User: The target is a putative NAD(P)H nitroreductase from Gammaproteobacteria: MDALTALTTRRSSAKLCAPAPDAQAMAHIVSAMLRAPDHALLRPWRYLQVEGEGLSALGEVFVQAMLKRDPQLTPEAQARYRNMPLRAPLMLIGILSPVEHPKVPVHEQLLSAGCGLHAALLTAHALGFGGIWRTGDLAEDAHVKQALGLAAHEQIVGFLYLGSVDGEMRDKPQPEAAAHVRQWP

The starting binder is this nanobody: QVQLQESGGGLVQPGGSLRLSCAASGFGFRAESMYWVRQAPEKGLEWVSTIKADGRTKYYKESVKGRFTVSRDNAKNTLYLQMNSLKPEDAAQYYCATSDFGLFEGFFDYRGQGTQVTVSS

Predicted structure:
């Protein structure tokens, strides 16, 4: 897929199945991800790749995090959280590892890490795979952070689900450019 | 299975007030963020408010700040939206919503059937 087509047709796909991107496809995805624009070459990111039994282990981490928030979770709710990582055959977890810098505030470092995850989605799409970027309460959860080995100053930027697209891809609504872009002055 | 049931909509004059309720079941309500969204004629689904599980961390669409208050009763698995100083632009079908893992492209993963709010003189 050429670059313009990838950039203008990328969309999130929540319905994912095997096969995951193989080692060669993942090498392209990682290479693109690591080219994110980065102030002062700080490289304020790290990534965890989760697949196979690692996805089940992450599901148990999610269940324990949710049980700490609500010890009265029903078995049905626990099963829902346990199965969340299993919705795709592969996950990349993006982590912001911020650096104290006199000229680069943390929010700009977060933008760099976010550009990396977006590039991963673009490359997966260009290679014929699908993905979806999720965050939410589990991404901010202290138990999840500790189980994944995050330091206190680190943040989860997102859970990037990757796999083959299962089913029909829906067209994304096209916003009106005039509503968002104006000539200045 | 996630179930969300809104109530408390109705007809109100401009400047009036309504209190919406949402009964929730089938998920870890006490442990998840909850959302109010609305859909007006000729508009898509629009985010209105967010409340985190602690019941203290709240966010509002700019146009409703100071007029709307989101709250939750975790003992009753119920979400509320107090809407004061209602304007004609607030007329919409109101939904409570939640998502697995929060933000992604498109719509929330789960929402109820909605409750209609009509503002007319």
């Amino acid at each position: 897929m050429d670059a313009l087509t990838a950039l203008t047709t990328r969309r999130s796909s929540a319905k994912l199945c095997a096969p995951a991107p193989d080692a060669q496809a993942m090498a392209h995805i990682v290479s693109a991800m690591l080219r994110a624009p980065d102030h002062a070459l700080l490289r304020p990111w790290r990534y965890l790749q989760v697949e196979g039994e690692g996805l089940s282990a992450l599901g148990e981490v999610f269940v324990q995090a949710m049980l700490k928030r609500d010890p009265q979770l029903t078995p049905e709710a626990q099963a829902r959280y346990r199965n969340m990582p299993l919705r795709a055959p592969l996950m990349l977890i993006g982590i912001l590892s911020p650096v104290e810098h006199p000229k680069v505030p943390v929010h700009e470092q977060l933008l760099s890490a976010g550009c990396g995850l977006h590039a991963a989605l673009l490359t997966a799409h260009a290679l014929g795979f699908g993905g979806i970027w999720r965050t939410g309460d589990l991404a901010e959860d202290a138990h999840v952070k500790q189980a994944l080995g995050l330091a206190a100053h680190e943040q989860i930027v997102g859970f990037l689900y990757l796999g083959s697209v299962d089913g029909e891809m829906r067209d994304k609504p096209q916003p009106e450019a005039a509503a968002h872009v104006r000539q200045w002055p | 299975q996630v179930q969300l049931q809104e109530s408390g909509g109705g007809l109100v004059q401009p400047g009036g007030s309504l209190r919406l309720s949402c009964a929730a079941s089938g998920f870890g309500f006490r442990a998840e963020s909850m959302y109010w969204v609305r859909q007006a004629p000729e508009k898509g689904l629009e985010w209105v408010s967010t409340i985190k599980a602690d019941g203290r961390t709240k966010y509002y669409k700019e146009s409703v700040k100071g007029r709307f208050t989101v709250s939750r009763d975790n003992a009753k698995n119920t979400l509320y939206l107090q809407m004061n100083s209602l304007k004609p632009e607030d007329a919409a079908q109101y939904y409570c919503a939640t998502s697995d893992f929060g933000l992604f492209e498109g719509f929330f993963d789960y929402r109820g059937q909605g409750t209609q709010v009509t503002v007319s003189s």

How does it sit on the target?

Advisor: Mainly through CDR1 and CDR3. Numbered sequentially rather than by an antibody scheme, CDR1 residues G28 and E32 hydrogen-bond to target Y81, while R30 pairs with target D70. In CDR3, F101 packs among several hydrophobic target residues, and D100, E105 and D109 form salt bridges with basic ones. CDR2's K52 pairs with target E140. All structures and binding effects here come from computation rather than measurement.

User: Tell me whether the G28A+R30Y variant gains or loses predicted affinity.

Advisor: It loses predicted affinity. Tyrosine cannot keep R30's salt bridge to target D70, but the variant has no reliable pose, so the cause is uncertain.

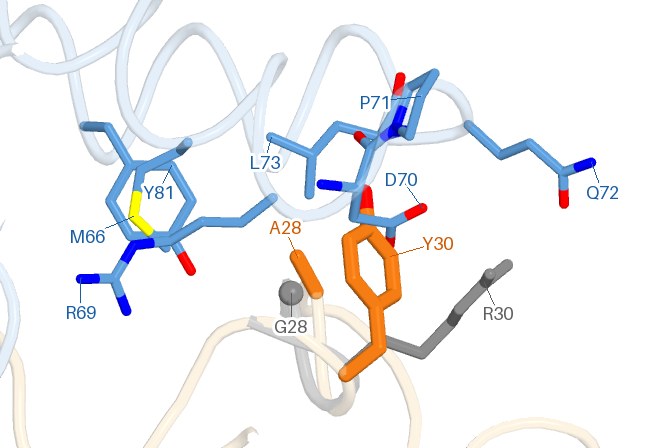
G28A+R30Y overlaid on the earlier pose near target D70, Q72 and Y81, with old side chains gray, new ones orange and target residues blue. Only one of the repeated predictions is pictured each time, with dashes for its possible hydrogen bonds; the text counts only contacts that most of the models share.

User: F104E: keep or toss, binding-wise?

Advisor: Keep; predicted binding improves. This CDR3 phenylalanine only grazes target W133, whereas glutamate forms a salt bridge with target R10 and hydrogen bonds with S12. Binder L103 also gains backbone pairing with target W133. These gains apparently outweigh losing some F101 packing and E32's bridge to target R80. This becomes the parent sequence.

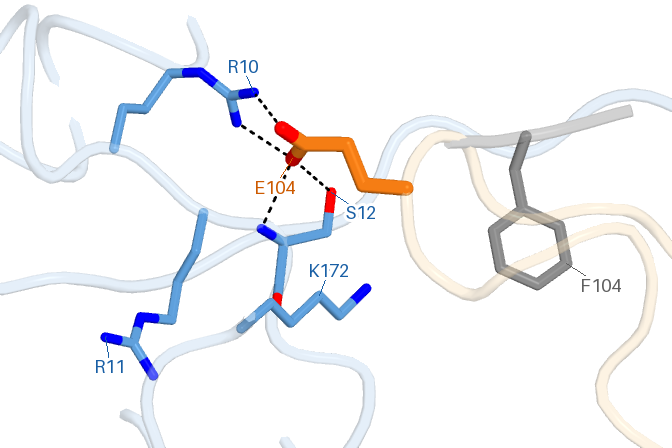
F104E near target R10, S12 and K172, with the old binder overlaid on the new pose.

User: Is binding lost with L103F+Y110E?

Advisor: No, a gain is predicted, and both substitutions join the parent sequence. F103 keeps leucine's contacts with target S12 and W133. E110 turns a glancing contact with target R80 into a salt bridge, and binder E32 regains its own. Charge pairing plausibly helps, though neither substitution is tested alone.

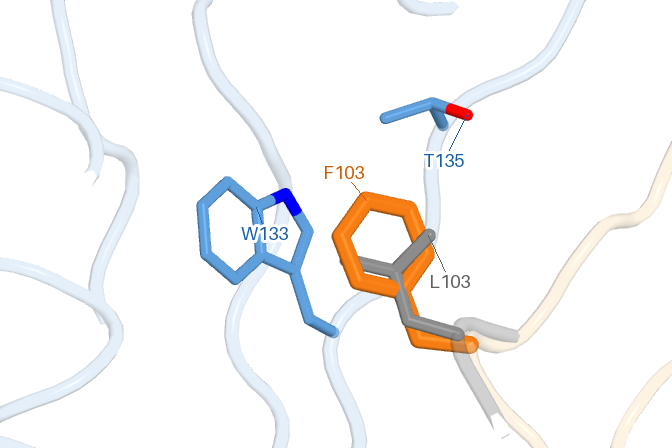
L103F beside target W133 and T135.

User: Would E105D+D109N strengthen how the binder grips the target?

Advisor: No, predicted binding stays roughly where it is, so the parent sequence stands. The shorter D105 loses a hydrogen bond to target A14's backbone, and neutral N109 loses the salt bridge to target R134. Neither contact seems essential.

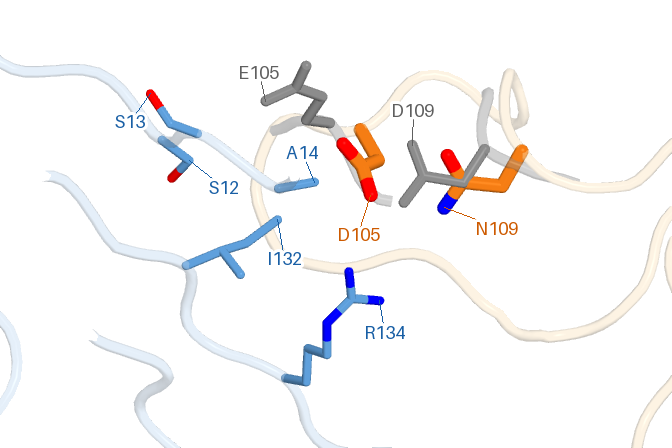
E105D+D109N near target A14, I132 and R134.

User: Does E104D weaken or strengthen binding?

Advisor: Neither; modelled binding is steady. Aspartate keeps the salt bridges to target R10 and K172 and a hydrogen bond to S12, suggesting that either acid fits. The parent sequence keeps E104.

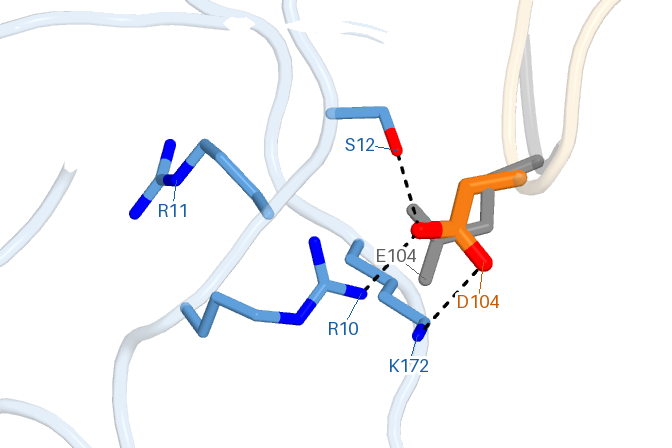
E104D beside target R10, S12 and K172.

User: Is the E104W+D109Q variant predicted to strengthen or weaken binding?

Advisor: Predicted to weaken it. Tryptophan lies against target W133 and T135, but both positions lose their salt bridges, and binder F103 loses its backbone bonds to target S12 and W133. The new packing seems a poor exchange.

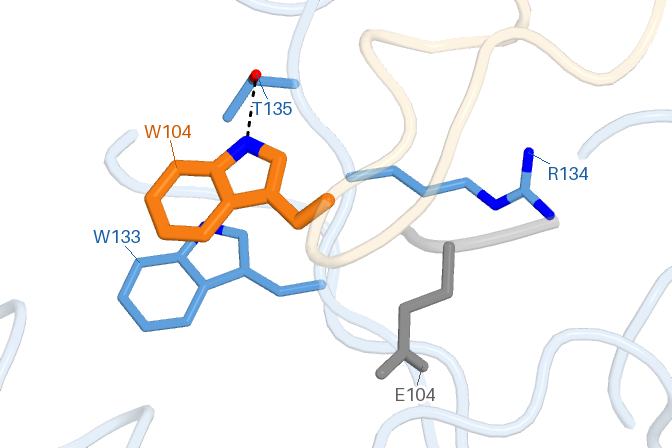
E104W near target W133 and T135, with the old binder overlaid on the new pose.

User: Tell me whether D100R gains or loses affinity.

Advisor: It loses affinity in the prediction. CDR3's D100 bridges target R87 and R134. Arginine gives up both bridges and puts a positive charge near R87, which probably repels it.

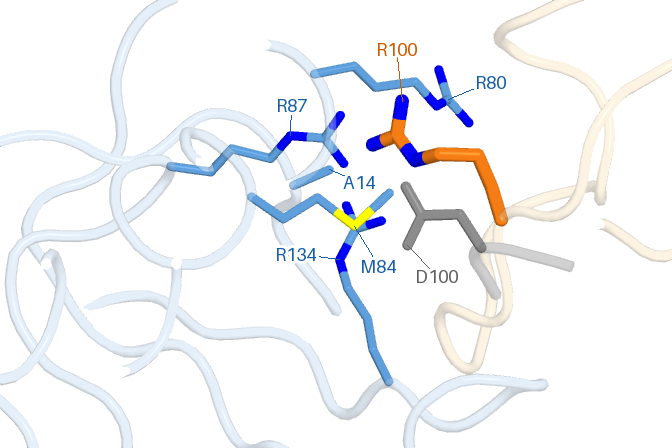
D100R among target M84, R87 and R134.

User: G26R+A31N: keep or toss?

Advisor: Toss; computed binding worsens. In CDR1, R26 gains a salt bridge to target E76 and N31 a hydrogen bond to target D70. However, binder Q1, S33 and K52 lose bonds to target E76, D137 and E140, respectively, which may cost more.

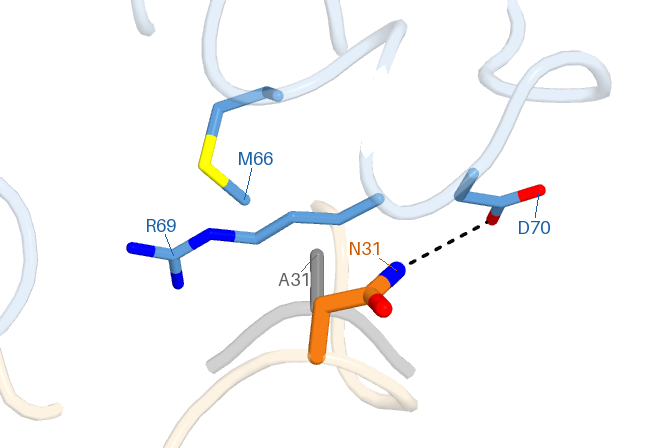
A31N beside target M66, R69 and D70.

User: Is binding lost with F103Y+E104D?

Advisor: No, it's predicted to be preserved, and the parent sequence stays. Tyrosine retains the contacts with target S12 and W133, and aspartate those with target R10 and K172, as might be expected of conservative substitutions.

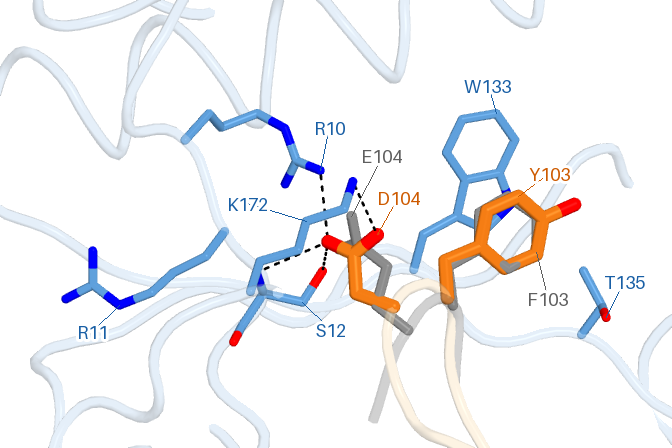
F103Y+E104D near target R10, S12, W133 and K172.

User: Would S99L+D109N strengthen the grip?

Advisor: No, it weakens the modelled grip. In CDR3, leucine trades a hydrogen bond to target D137 for packing against G136, and N109 loses target R134. Since D109N is tolerated alongside E105D, leucine is the likelier cause.

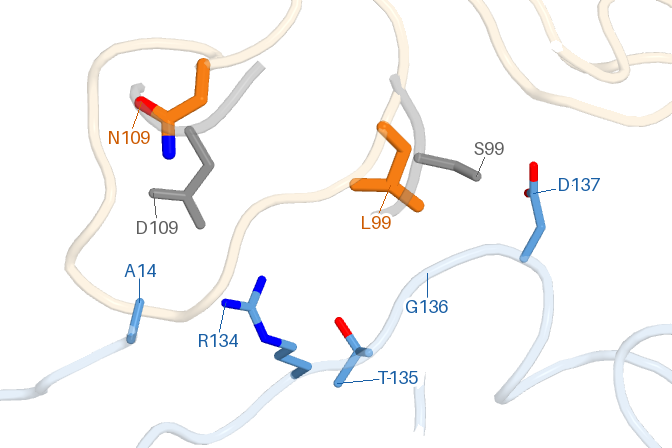
S99L+D109N near target R134, G136 and D137.

User: Does R30H+A31L weaken or strengthen binding?

Advisor: It weakens predicted binding. Leucine packs more broadly but loses the backbone bond to target R69, while histidine keeps only a hydrogen bond to target D70. Binder K52 also loses its salt bridge. Added hydrophobic contact apparently fails to compensate.

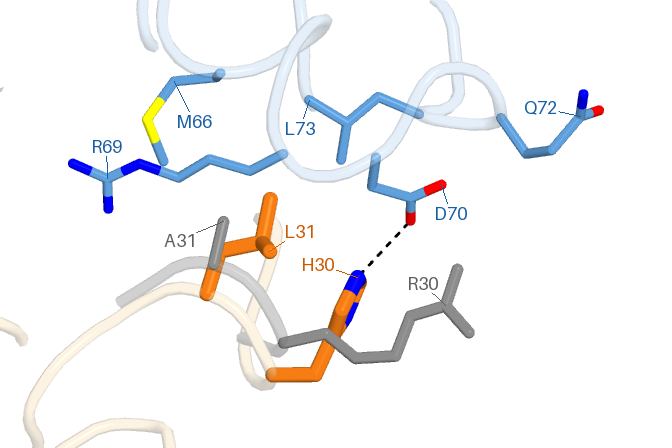
R30H+A31L beside target M66, R69, D70 and L73.

User: Is E104Y+E105N predicted to strengthen or weaken binding?

Advisor: Predicted to weaken it. The bridges to target R10 and K172 and hydrogen bonds to S12 and A14 disappear, and the pose shifts. Removing both acids probably leaves this basic patch without a partner.

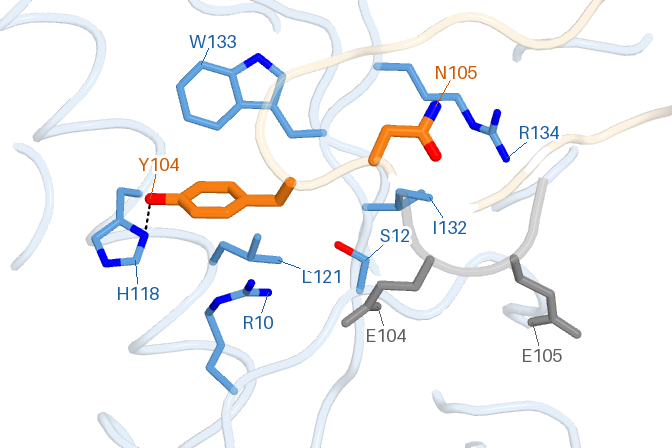
E104Y+E105N near target R10, S12 and W133, with the old binder overlaid on the new pose.

User: Tell me whether G28A+E104V gains or loses affinity.

Advisor: It loses computed affinity. Alanine keeps the backbone bond to target Y81, but valine cannot reproduce glutamate's polar contacts. The pose shifts, and binder E105 takes over target R10 and S12. Either substitution could be responsible.

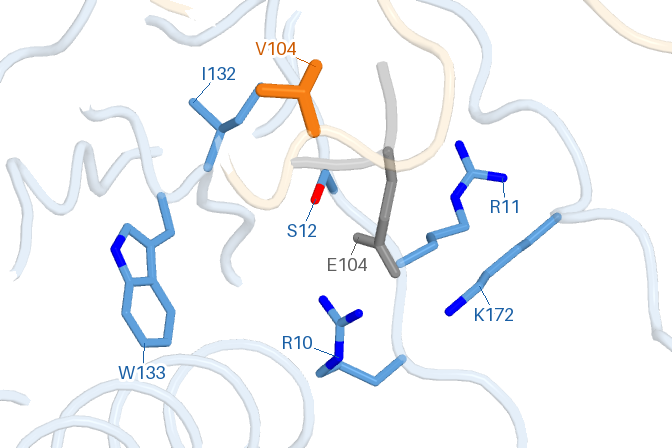
E104V near target R10, S12, W133 and K172.

User: G26W+F101W: keep or toss?

Advisor: Toss; binding is expected to worsen. W26 rests against target E76, but binder Q1 loses its bond there, and W101 loses backbone pairing with target T135. The bulky rings may keep the backbones from approaching.

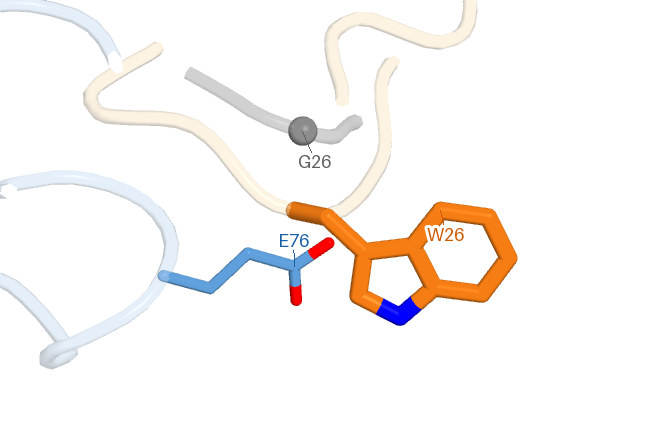
G26W beside target E76.

User: Is binding lost with F103Y+E104G?

Advisor: No, predicted binding holds, and the parent sequence is unchanged. Y103 keeps its backbone bonds to target S12 and W133, yet glycine gives up E104's salt bridges and hydrogen bonds. The contacts don't explain why that is tolerated.

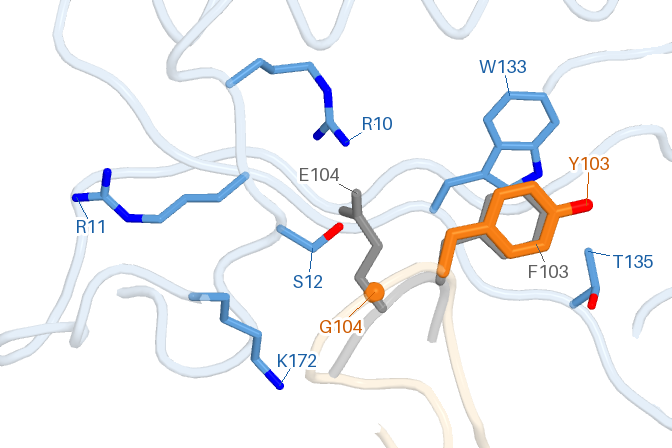
F103Y+E104G near target R10, S12, W133 and K172.

User: Would D100G+F101I strengthen the grip?

Advisor: No, the predicted grip weakens. Glycine loses the bridges to target R87 and R134, and isoleucine loses backbone pairing with target T135. Both losses plausibly contribute.

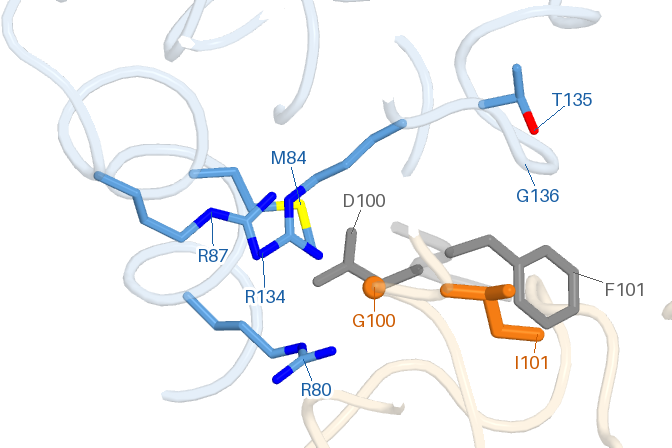
D100G+F101I near target R87, R134 and T135.

User: Does F101G+F107E weaken or strengthen binding?

Advisor: It strengthens predicted binding, and both enter the parent sequence. G101 keeps the backbone bond to target T135, so the ring seems dispensable, while position 107 makes no lasting contact before or after. Binder A31 and F103 gain packing against target M66 and T135, respectively, but so do they in variants that fail to improve. The contacts leave this gain unexplained.

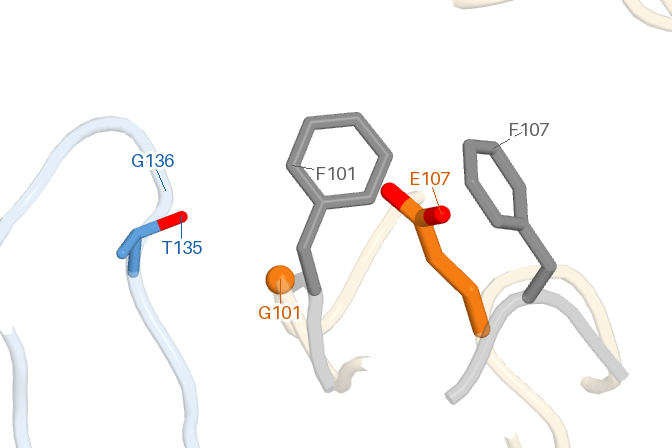
F101G+F107E with target T135 and G136.

User: Is G28R predicted to strengthen or weaken binding?

Advisor: Predicted to weaken it greatly. Arginine gains a salt bridge to target D70, but the backbone bond to target Y81 goes, as does binder A31's packing against target M66 and R69. A long side chain here probably unseats CDR1.

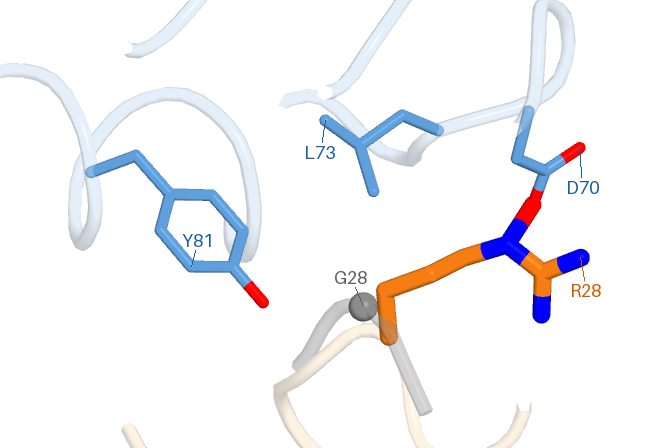
G28R beside target D70, L73 and Y81.

User: Which design is best overall?

Advisor: The one carrying F101G+L103F+F104E+F107E+Y110E, which has a confidently modelled interface and is predicted to bind far better than the start: QVQLQESGGGLVQPGGSLRLSCAASGFGFRAESMYWVRQAPEKGLEWVSTIKADGRTKYYKESVKGRFTVSRDNAKNTLYLQMNSLKPEDAAQYYCATSDGGFEEGEFDERGQGTQVTVSS

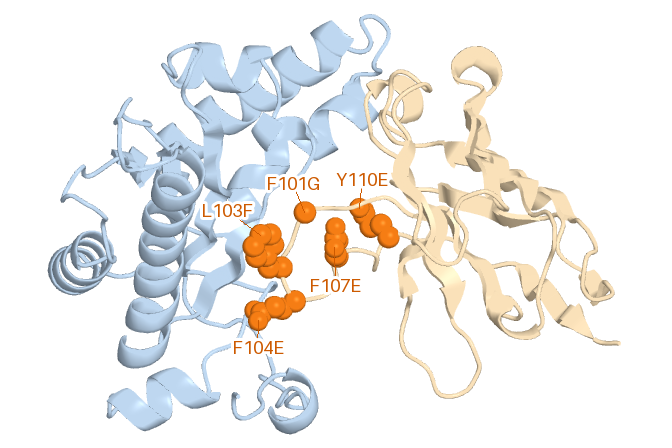
The final complex, with the target pale blue, the binder pale orange and side chains that differ from the start as orange spheres.

User: What does this target want from a binder?

Advisor: The predictions favor an acidic CDR3 facing the target's basic residues: D100 toward R87 and R134, E104 toward R10, E105 toward R11 and K172, and E110 toward R80. Binder position 104 also accepts aspartate, or glycine alongside Y103, whereas variants with tryptophan, tyrosine or valine there fare worse.

They also favor backbone pairing of binder 101 and 103 with target T135 and W133. Glycine suffices at 101, and phenylalanine or tyrosine suits 103. In CDR1, they favor small G28 and A31, with R30 against target D70, E32 against R80 and Y81, and S33 against D137.

The predictions argue against arginine at binder 28 or 100 and, less certainly, against leucine at 99 and tryptophan or isoleucine at 101. Added bulk that displaces existing hydrogen bonds tends to lower predicted binding, even when it makes new contacts.